Biochemist: The target is an ABC transporter domain-containing protein.

Its sequence is: MSALALRDAVAEYGTIRVLGPLSLTLAVGEHVALVGKSGAGKSTLLSVMFDRWRDRGPALMPQDLGLVPTLSVFHNVYMGGLSRHHGWYNLVTLARPFRRDVHAIMPLLEHLDIADKCWTPVGELSGGERQRVAAARAIHQGGNLLLADEPVSALDGPLAEQLMAALTTAYPTAVLAMHDVELALRFTDRVVGIADGCIALDEPSLRLSAQDLLPLY

The starting minibinder is: GFDFSKIKKADTKQEALEQLVVAFYEEFGFGGPNSPNGPTPDDPYAPFSPELIRKIIKFLKRLLANVPDDNVVLKQAVIDTIAELKAML

Computed backbone of the complex, before any changes:
Amino acid sequence: MSALALRDAVAEYGTIRVLGPLSLTLAVGEHVALVGKSGAGKSTLLSVMFDRWRDRGPALMPQDLGLVPTLSVFHNVYMGGLSRHHGWYNLVTLARPFRRDVHAIMPLLEHLDIADKCWTPVGELSGGERQRVAAARAIHQGGNLLLADEPVSALDGPLAEQLMAALTTAYPTAVLAMHDVELALRFTDRVVGIADGCIALDEPSLRLSAQDLLPLY
Amino acid sequence: GFDFSKIKKADTKQEALEQLVVAFYEEFGFGGPNSPNGPTPDDPYAPFSPELIRKIIKFLKRLLANVPDDNVVLKQAVIDTIAELKAML
Repeated sequence: MSALALRDAVAEYGTIRVLGPLSLTLAVGEHVALVGKSGAGKSTLLSVMFDRWRDRGPALMPQDLGLVPTLSVFHNVYMGGLSRHHGWYNLVTLARPFRRDVHAIMPLLEHLDIADKCWTPVGELSGGERQRVAAARAIHQGGNLLLADEPVSALDGPLAEQLMAALTTAYPTAVLAMHDVELALRFTDRVVGIADGCIALDEPSLRLSAQDLLPLY
Repeated sequence: GFDFSKIKKADTKQEALEQLVVAFYEEFGFGGPNSPNGPTPDDPYAPFSPELIRKIIKFLKRLLANVPDDNVVLKQAVIDTIAELKAML
């Protein structure tokens, strides 16, 4: 089993250190929640992980979702799988999607309850609808590792649970930055608490309660 | 048109292809609600007319000239796409 590691990782903006030094090992098959206050370093840590583990082809759900607002839901989701096709194929798809790709993507849109928006520009969608499109793109990409920054923050309880289930089912290995401690404990194996750019807590989820995590916020 | 100052280092094929798709959208308007440069109604399975293919190749050559030498993954993706399009002519 090949683990992914950060060793003495640091991140600085100018002369100000915002992360680390910190060390962290991610086991294959592990779902990890990053928890802590806004500004504690969770997004920075995900960026470091994405940069360091690029050769593993991680799927990324950034905080701003990274969607192209003027392209349709279909085209945004399709972009997750670009590396599976020749460049000419991807260019033709912008003008006229192939039937096999529509058939591959439509069930995913149906599962995430956004199929009725398939051809709608993403900029016309609600925040919650955009999160579902970003999740669909990440799931369509496939691969072995997901790095997600607050992937369900614009969704209510049942929809947030549905999307968390979809993401964690699609990606056996994932790191998810979350502010909802109940969802973090329920959908992950391990919680890593970030405070002031450092690891303040690193425990199995089953050994924690939501109350144990409140001091990190 | 596409703003060549937006070119970023690509470390994977996926990242390079994302930049290619966005560059094409910004230059040609592909994938929008009104995509005027797509296949013609007379041949719904033909990807592009020869005239459009030549325009795309011309744009890709301009893009390639603006990709820094150390951005090898993006350069290769552009080169491969040019070769693919030339083969369609």

Structural biologist: The structures and binding changes are all computed rather than measured, and reflect how a structure prediction model judges each variant's interface.

Biochemist: The first candidate is P41T, at a binder loop proline with no consistent target contact. What happens?

Structural biologist: Predicted binding is improved, and this becomes the reference, the design that later substitutions build on and are compared with. Thr41 only grazes the target's Arg96, which hardly explains the gain. Perhaps removing proline lets the loop settle more comfortably.

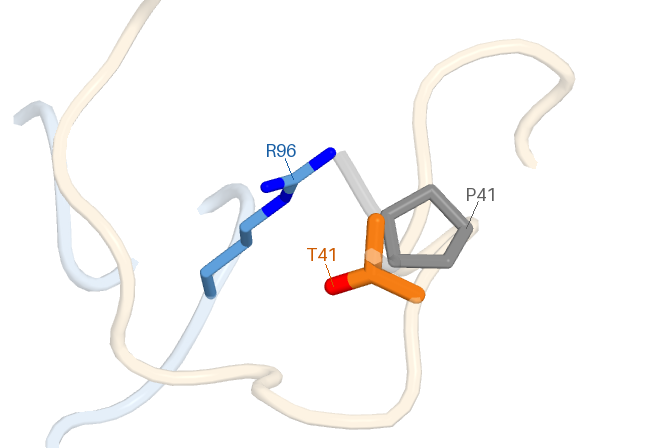
P41T beside target Arg96, with the old binder laid onto the new pose; the old side chain is gray, the new one orange and the target blue. The close-ups each come from a single predicted structure, whose polar contacts are dashed; the text follows the consensus of the predictions, so the two can differ.

Biochemist: What about L17Q, in the binder's first helix? The leucine rests against target Leu82.

Structural biologist: It ranks higher and is kept. Gln17 still lies against Leu82 and adds a hydrogen bond to target Asn90. Binder Lys13 also gains a hydrogen bond to the backbone of target Ser83, while binder Leu20 leaves target Leu91. Glutamine probably suits this mixed site because its stem can pack while its amide reaches a polar partner.

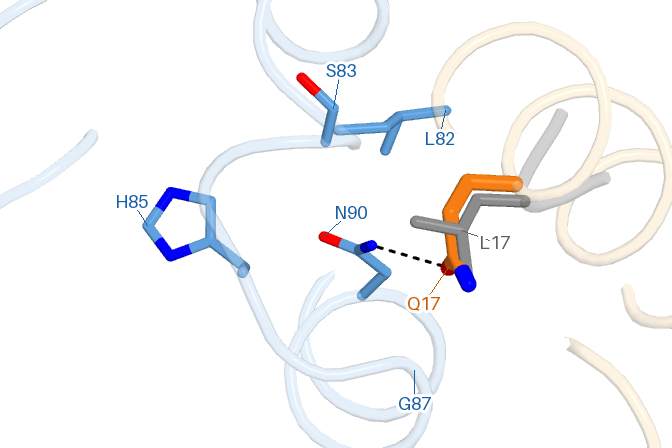
L17Q among target Leu82, Ser83, His85, Gly87 and Asn90.

Biochemist: P39E replaces a loop proline that sits against the target's Trp119. How does it fare?

Structural biologist: This is expected to be a stronger binder and becomes the reference. Glu39 lies along target Arg96 and forms a salt bridge with it, so charge pairing is the likely benefit. Nearby packing also shifts: binder Phe30 and Ile56 reach target Leu91, while binder Phe24 loses target Leu94.

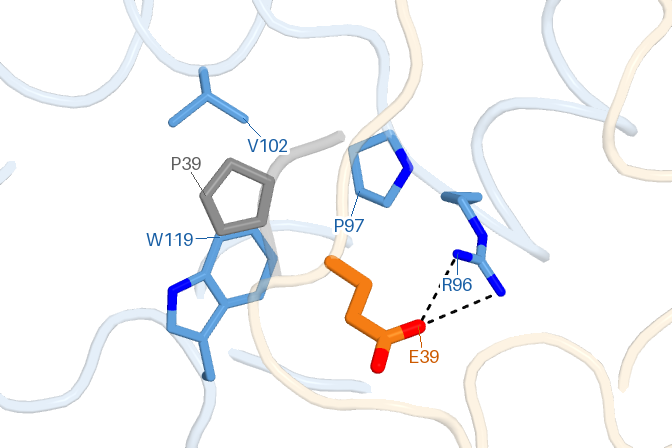
P39E with target Arg96, Pro97, Val102 and Trp119.

Biochemist: Next come K13F and D42L together. Lys13, in the first helix, touches target Ser83 and hydrogen bonds to the backbone there and at His85. Asp42, in the loop, forms a salt bridge with target Arg99.

Structural biologist: The pair comes out behind in the prediction and is dropped. Phe13 touches Ser83 without the hydrogen bonds, and Leu42 finds no lasting partner. The bridge from binder Glu39 to target Arg96 goes too. Losing polar interactions plausibly explains the result, though I cannot divide the cost between the substitutions.

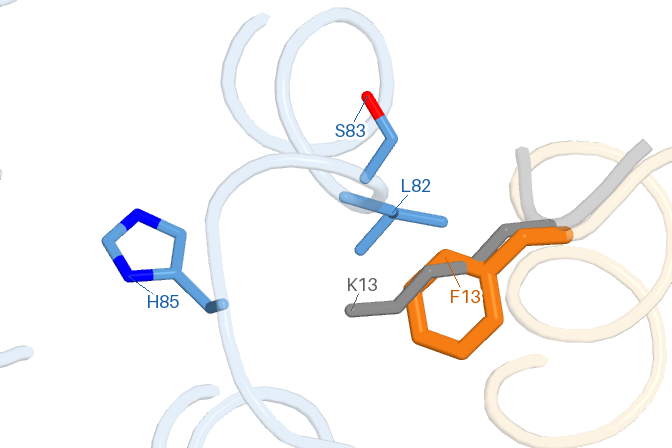
K13F near target Leu82, Ser83 and His85.

Biochemist: And D11H? That loop aspartate lies against target Arg54 and makes a salt bridge with it.

Structural biologist: Predicted binding is essentially unchanged, so Asp11 stays. His11 keeps the packing on Arg54 without the charge pair, which suggests that this particular bridge contributes little.

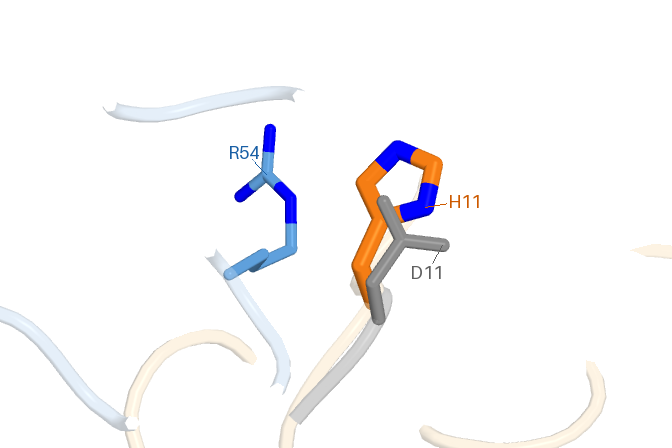
D11H beside target Arg54.

Biochemist: Now V22L with P47V. Val22, in the first helix, has no regular target contact, and Pro47, in the loop, touches target Val92.

Structural biologist: Together they are expected to help, and both carry forward. Leu22 reaches target Val68 and Met79, while Val47 keeps Val92 and adds target Arg96. Binder Phe24 and Tyr25 pick up target Leu94, although binder Glu18 and Val21 lose Met79. Better nonpolar packing is a reasonable explanation, but neither substitution can be credited alone.

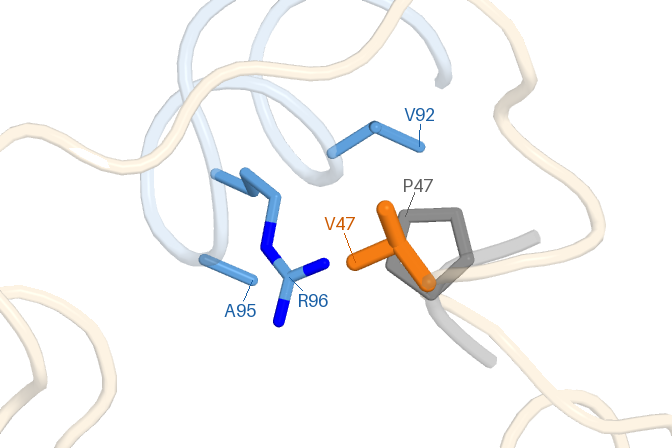
P47V with target Val92, Ala95 and Arg96.

Biochemist: What of K13T with F48K? Lys13 touches target Ser83 and hydrogen bonds to its backbone, and the loop's Phe48 leans on target Leu91 and Val92.

Structural biologist: Predicted binding is reduced, and the reference stands. Thr13 remains against Ser83 without the hydrogen bond, and Lys48 has no stable contact. A charged side chain seems a poor match for that hydrophobic patch, though either substitution could contribute.

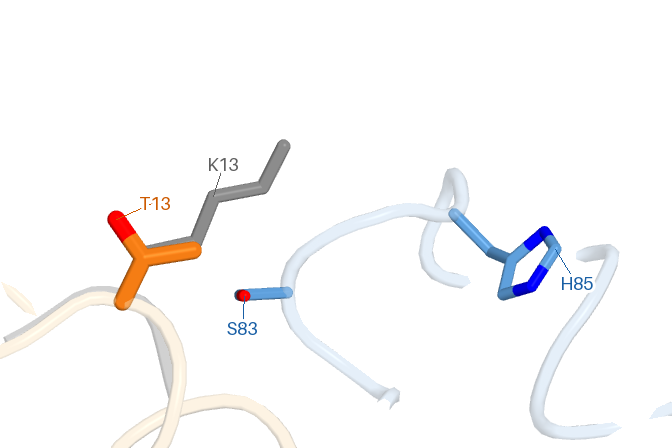
K13T near target Ser83 and His85.

Biochemist: Then F48D alone, replacing the same ring against target Leu91 and Val92?

Structural biologist: It ranks lower and is set aside. Asp48 does not engage the target, and binder Pro44 and Val47 lose their contacts with target Val92 and Arg96, respectively. With position 48 isolated, the likely lesson is that its hydrophobic ring helps hold this loop against the target.

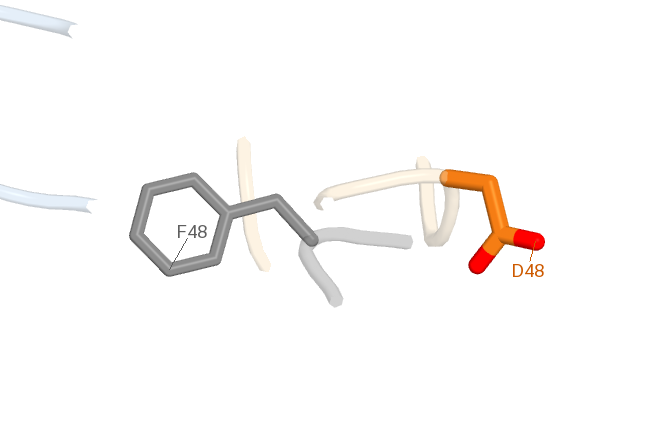
F48D, with the old binder laid onto the new pose and no target residue near enough to draw.

Biochemist: G38D changes a loop glycine that just brushes target Trp119. Does it matter?

Structural biologist: It ranks about level and is not kept. Asp38 also only skims Trp119, so the added charge apparently has little to work with.

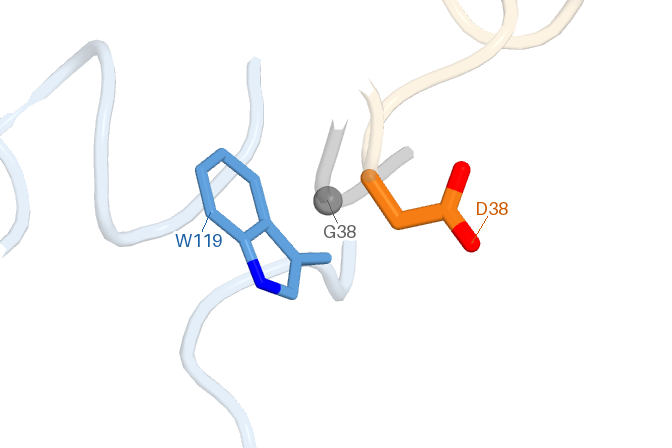
G38D beside target Trp119.

Biochemist: And G38P, at that same glycine on the edge of target Trp119?

Structural biologist: The prediction hardly moves, and Gly38 remains. Pro38 does settle against target Pro97 and Trp119, but binder Asn37 loses Trp119 and binder Tyr25 loses target Leu94. The gains and losses may cancel.

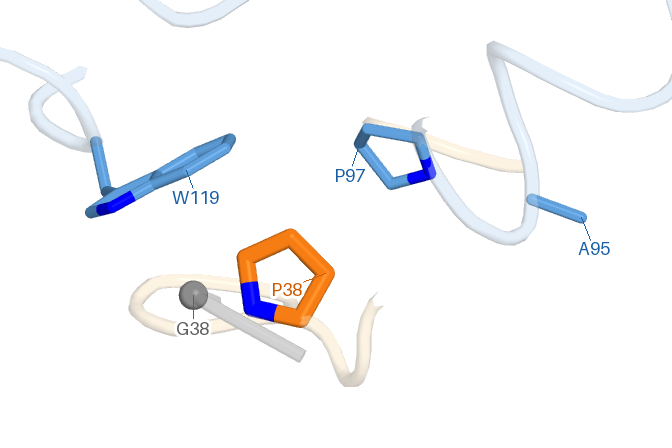
G38P with target Ala95, Pro97 and Trp119.

Biochemist: L22I alters the first-helix leucine that contacts target Val68 and Met79. What follows?

Structural biologist: Predicted binding is about the same, so the reference keeps leucine. Ile22 meets the same residues, suggesting that this patch accepts either branching pattern in a hydrophobic side chain of this size.

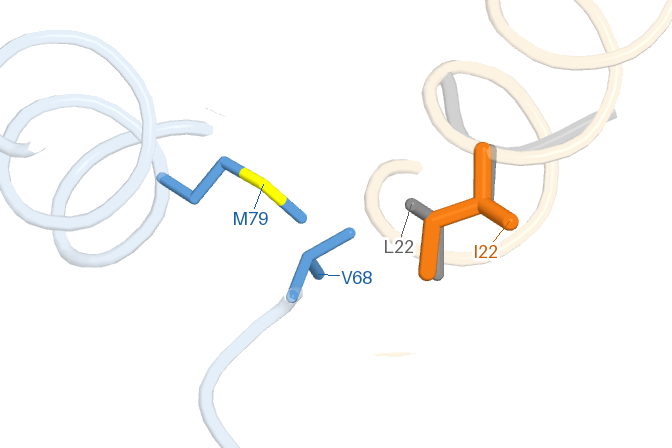
L22I against target Val68 and Met79.

Biochemist: T81Y is in the binder's third helix, where threonine sits against target Gly87.

Structural biologist: This is expected to be a much weaker binder and is dropped. Tyr81 touches Gly87, hydrogen bonds to its backbone and reaches target Leu91. However, the first helix repacks: binder Leu22 loses target Met79, and binder Phe24 and Tyr25 lose target Leu94. Glycine allows a close approach, so the bulky ring probably shifts the binder in a way its new contacts cannot repay.

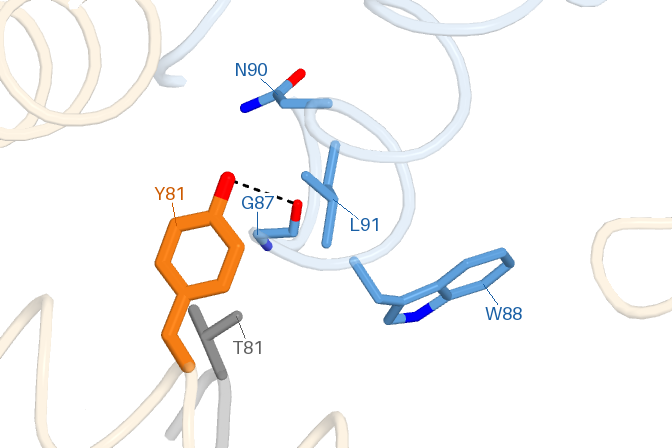
T81Y among target Gly87, Trp88, Asn90 and Leu91.

Biochemist: Further along that helix is M88F. The binder's Met88 touches the target's Trp88.

Structural biologist: It comes out roughly even in the prediction, and methionine stays. Phe88 rests on the same tryptophan, so a ring seems to serve about as well as a flexible nonpolar chain.

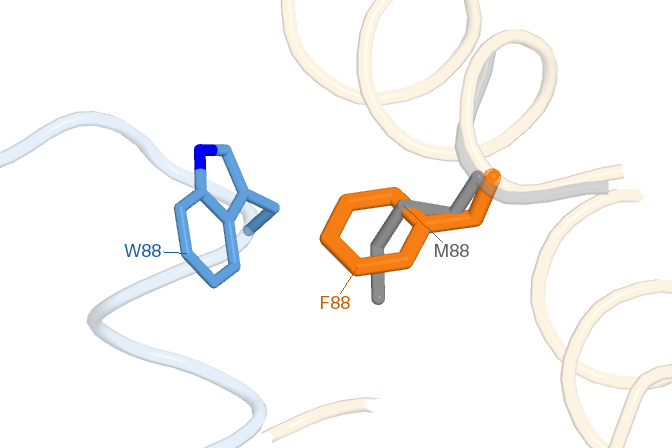
M88F beside target Trp88.

Biochemist: How about T41E with T81N? In the current reference, Thr41 lies against target Arg96 and Phe98, and its backbone hydrogen bonds to those of target Pro97 and Arg99. Thr81 touches target Gly87.

Structural biologist: The combination is expected to hurt, so both threonines stay. Glu41 retains Arg96 and the Pro97 bond but loses Phe98 and the Arg99 bond. Asn81 still touches Gly87, yet binder Leu22, Phe24 and Tyr25 lose the same contacts as with T81Y. A looser loop, a shifted helix or both could be responsible.

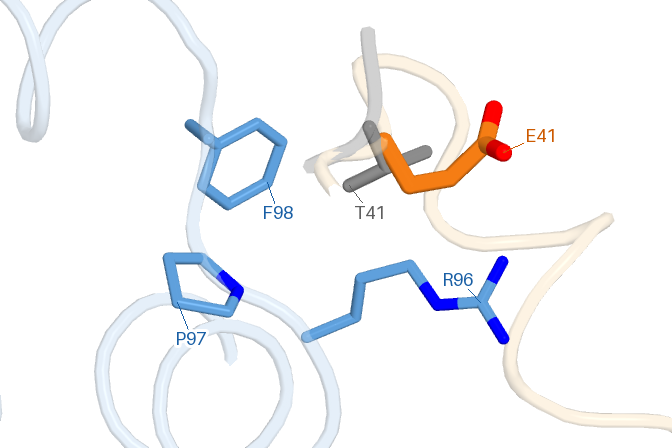
T41E with target Arg96, Pro97 and Phe98.

Biochemist: Next, D11K with K13R. Asp11 pairs with target Arg54, and Lys13 touches target Ser83 and hydrogen bonds to its backbone.

Structural biologist: Predicted binding is effectively unchanged, and neither is adopted. Lys11 still touches Arg54, now placing like charges close together. Arg13 keeps the Ser83 interactions and adds a hydrogen bond to the backbone of target His85. These effects might offset each other, or the charge at position 11 may matter little, as D11H suggests.

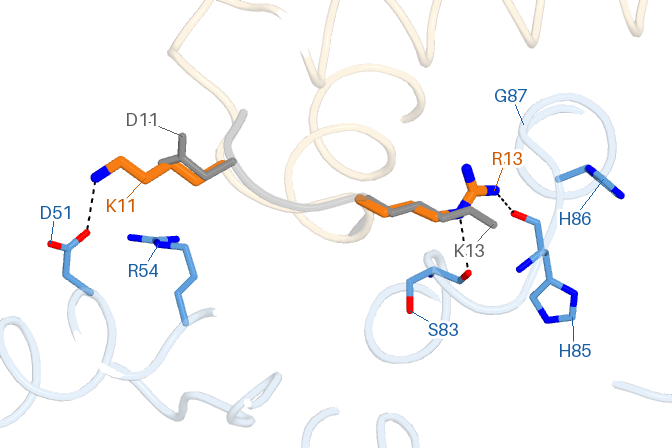
D11K and K13R with target residues including Arg54, Ser83 and His85.

Biochemist: What does Q14M do? This first-helix glutamine hydrogen bonds to the target backbone at Met79, Leu82 and Ser83.

Structural biologist: It ranks alongside the reference, which keeps Gln14. Met14 gives up those bonds and nestles against target Gly80, Leu82, Ser83 and Gln141. Packing appears to compensate for the lost polar interactions.

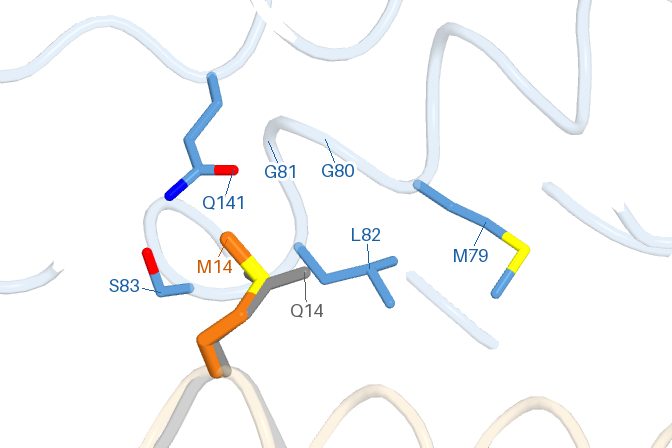
Q14M among target Met79, Gly80, Gly81, Leu82, Ser83 and Gln141.

Biochemist: Which candidate is best overall?

Structural biologist: The one carrying L17Q, V22L, P39E, P41T and P47V. It ranks far above the start, and its interface is predicted with confidence.

Its sequence is: GFDFSKIKKADTKQEAQEQLVLAFYEEFGFGGPNSPNGETTDDPYAVFSPELIRKIIKFLKRLLANVPDDNVVLKQAVIDTIAELKAML

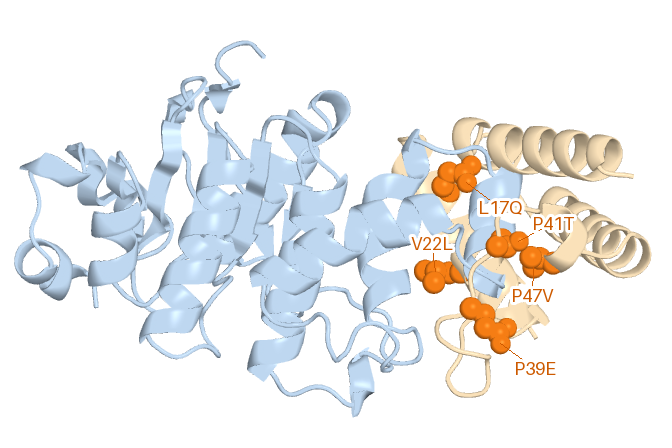
The final complex, with the target pale blue, the binder pale orange and the side chains that differ from the start as orange spheres.

Biochemist: So what does this target want from a binder?

Structural biologist: The predictions favor hydrophobic packing bordered by well-placed polar groups. In the binder's first helix, that means glutamine at 17 for target Asn90, leucine or isoleucine at 22 for target Val68 and Met79, and Phe24 and Tyr25 against target Leu94, although those aromatics are never varied here.

In the binder's loop, they favor glutamate at 39 facing target Arg96, threonine at 41 with its backbone paired to the target's, and phenylalanine at 48 over target Leu91 and Val92. Binder Asp42, opposite target Arg99, and a long hydrogen bond donor at 13 also look useful, but that evidence comes from paired substitutions, as does the case for valine at 47. In the third helix, they favor a compact threonine at 81 against target Gly87.

Binder positions 11, 14, 38 and 88 tolerate the alternatives tried. The predictions argue against a charge at 48, against replacing the polar residues at 13 and 42 together with hydrophobic ones, and most strongly against a bulky tyrosine at 81.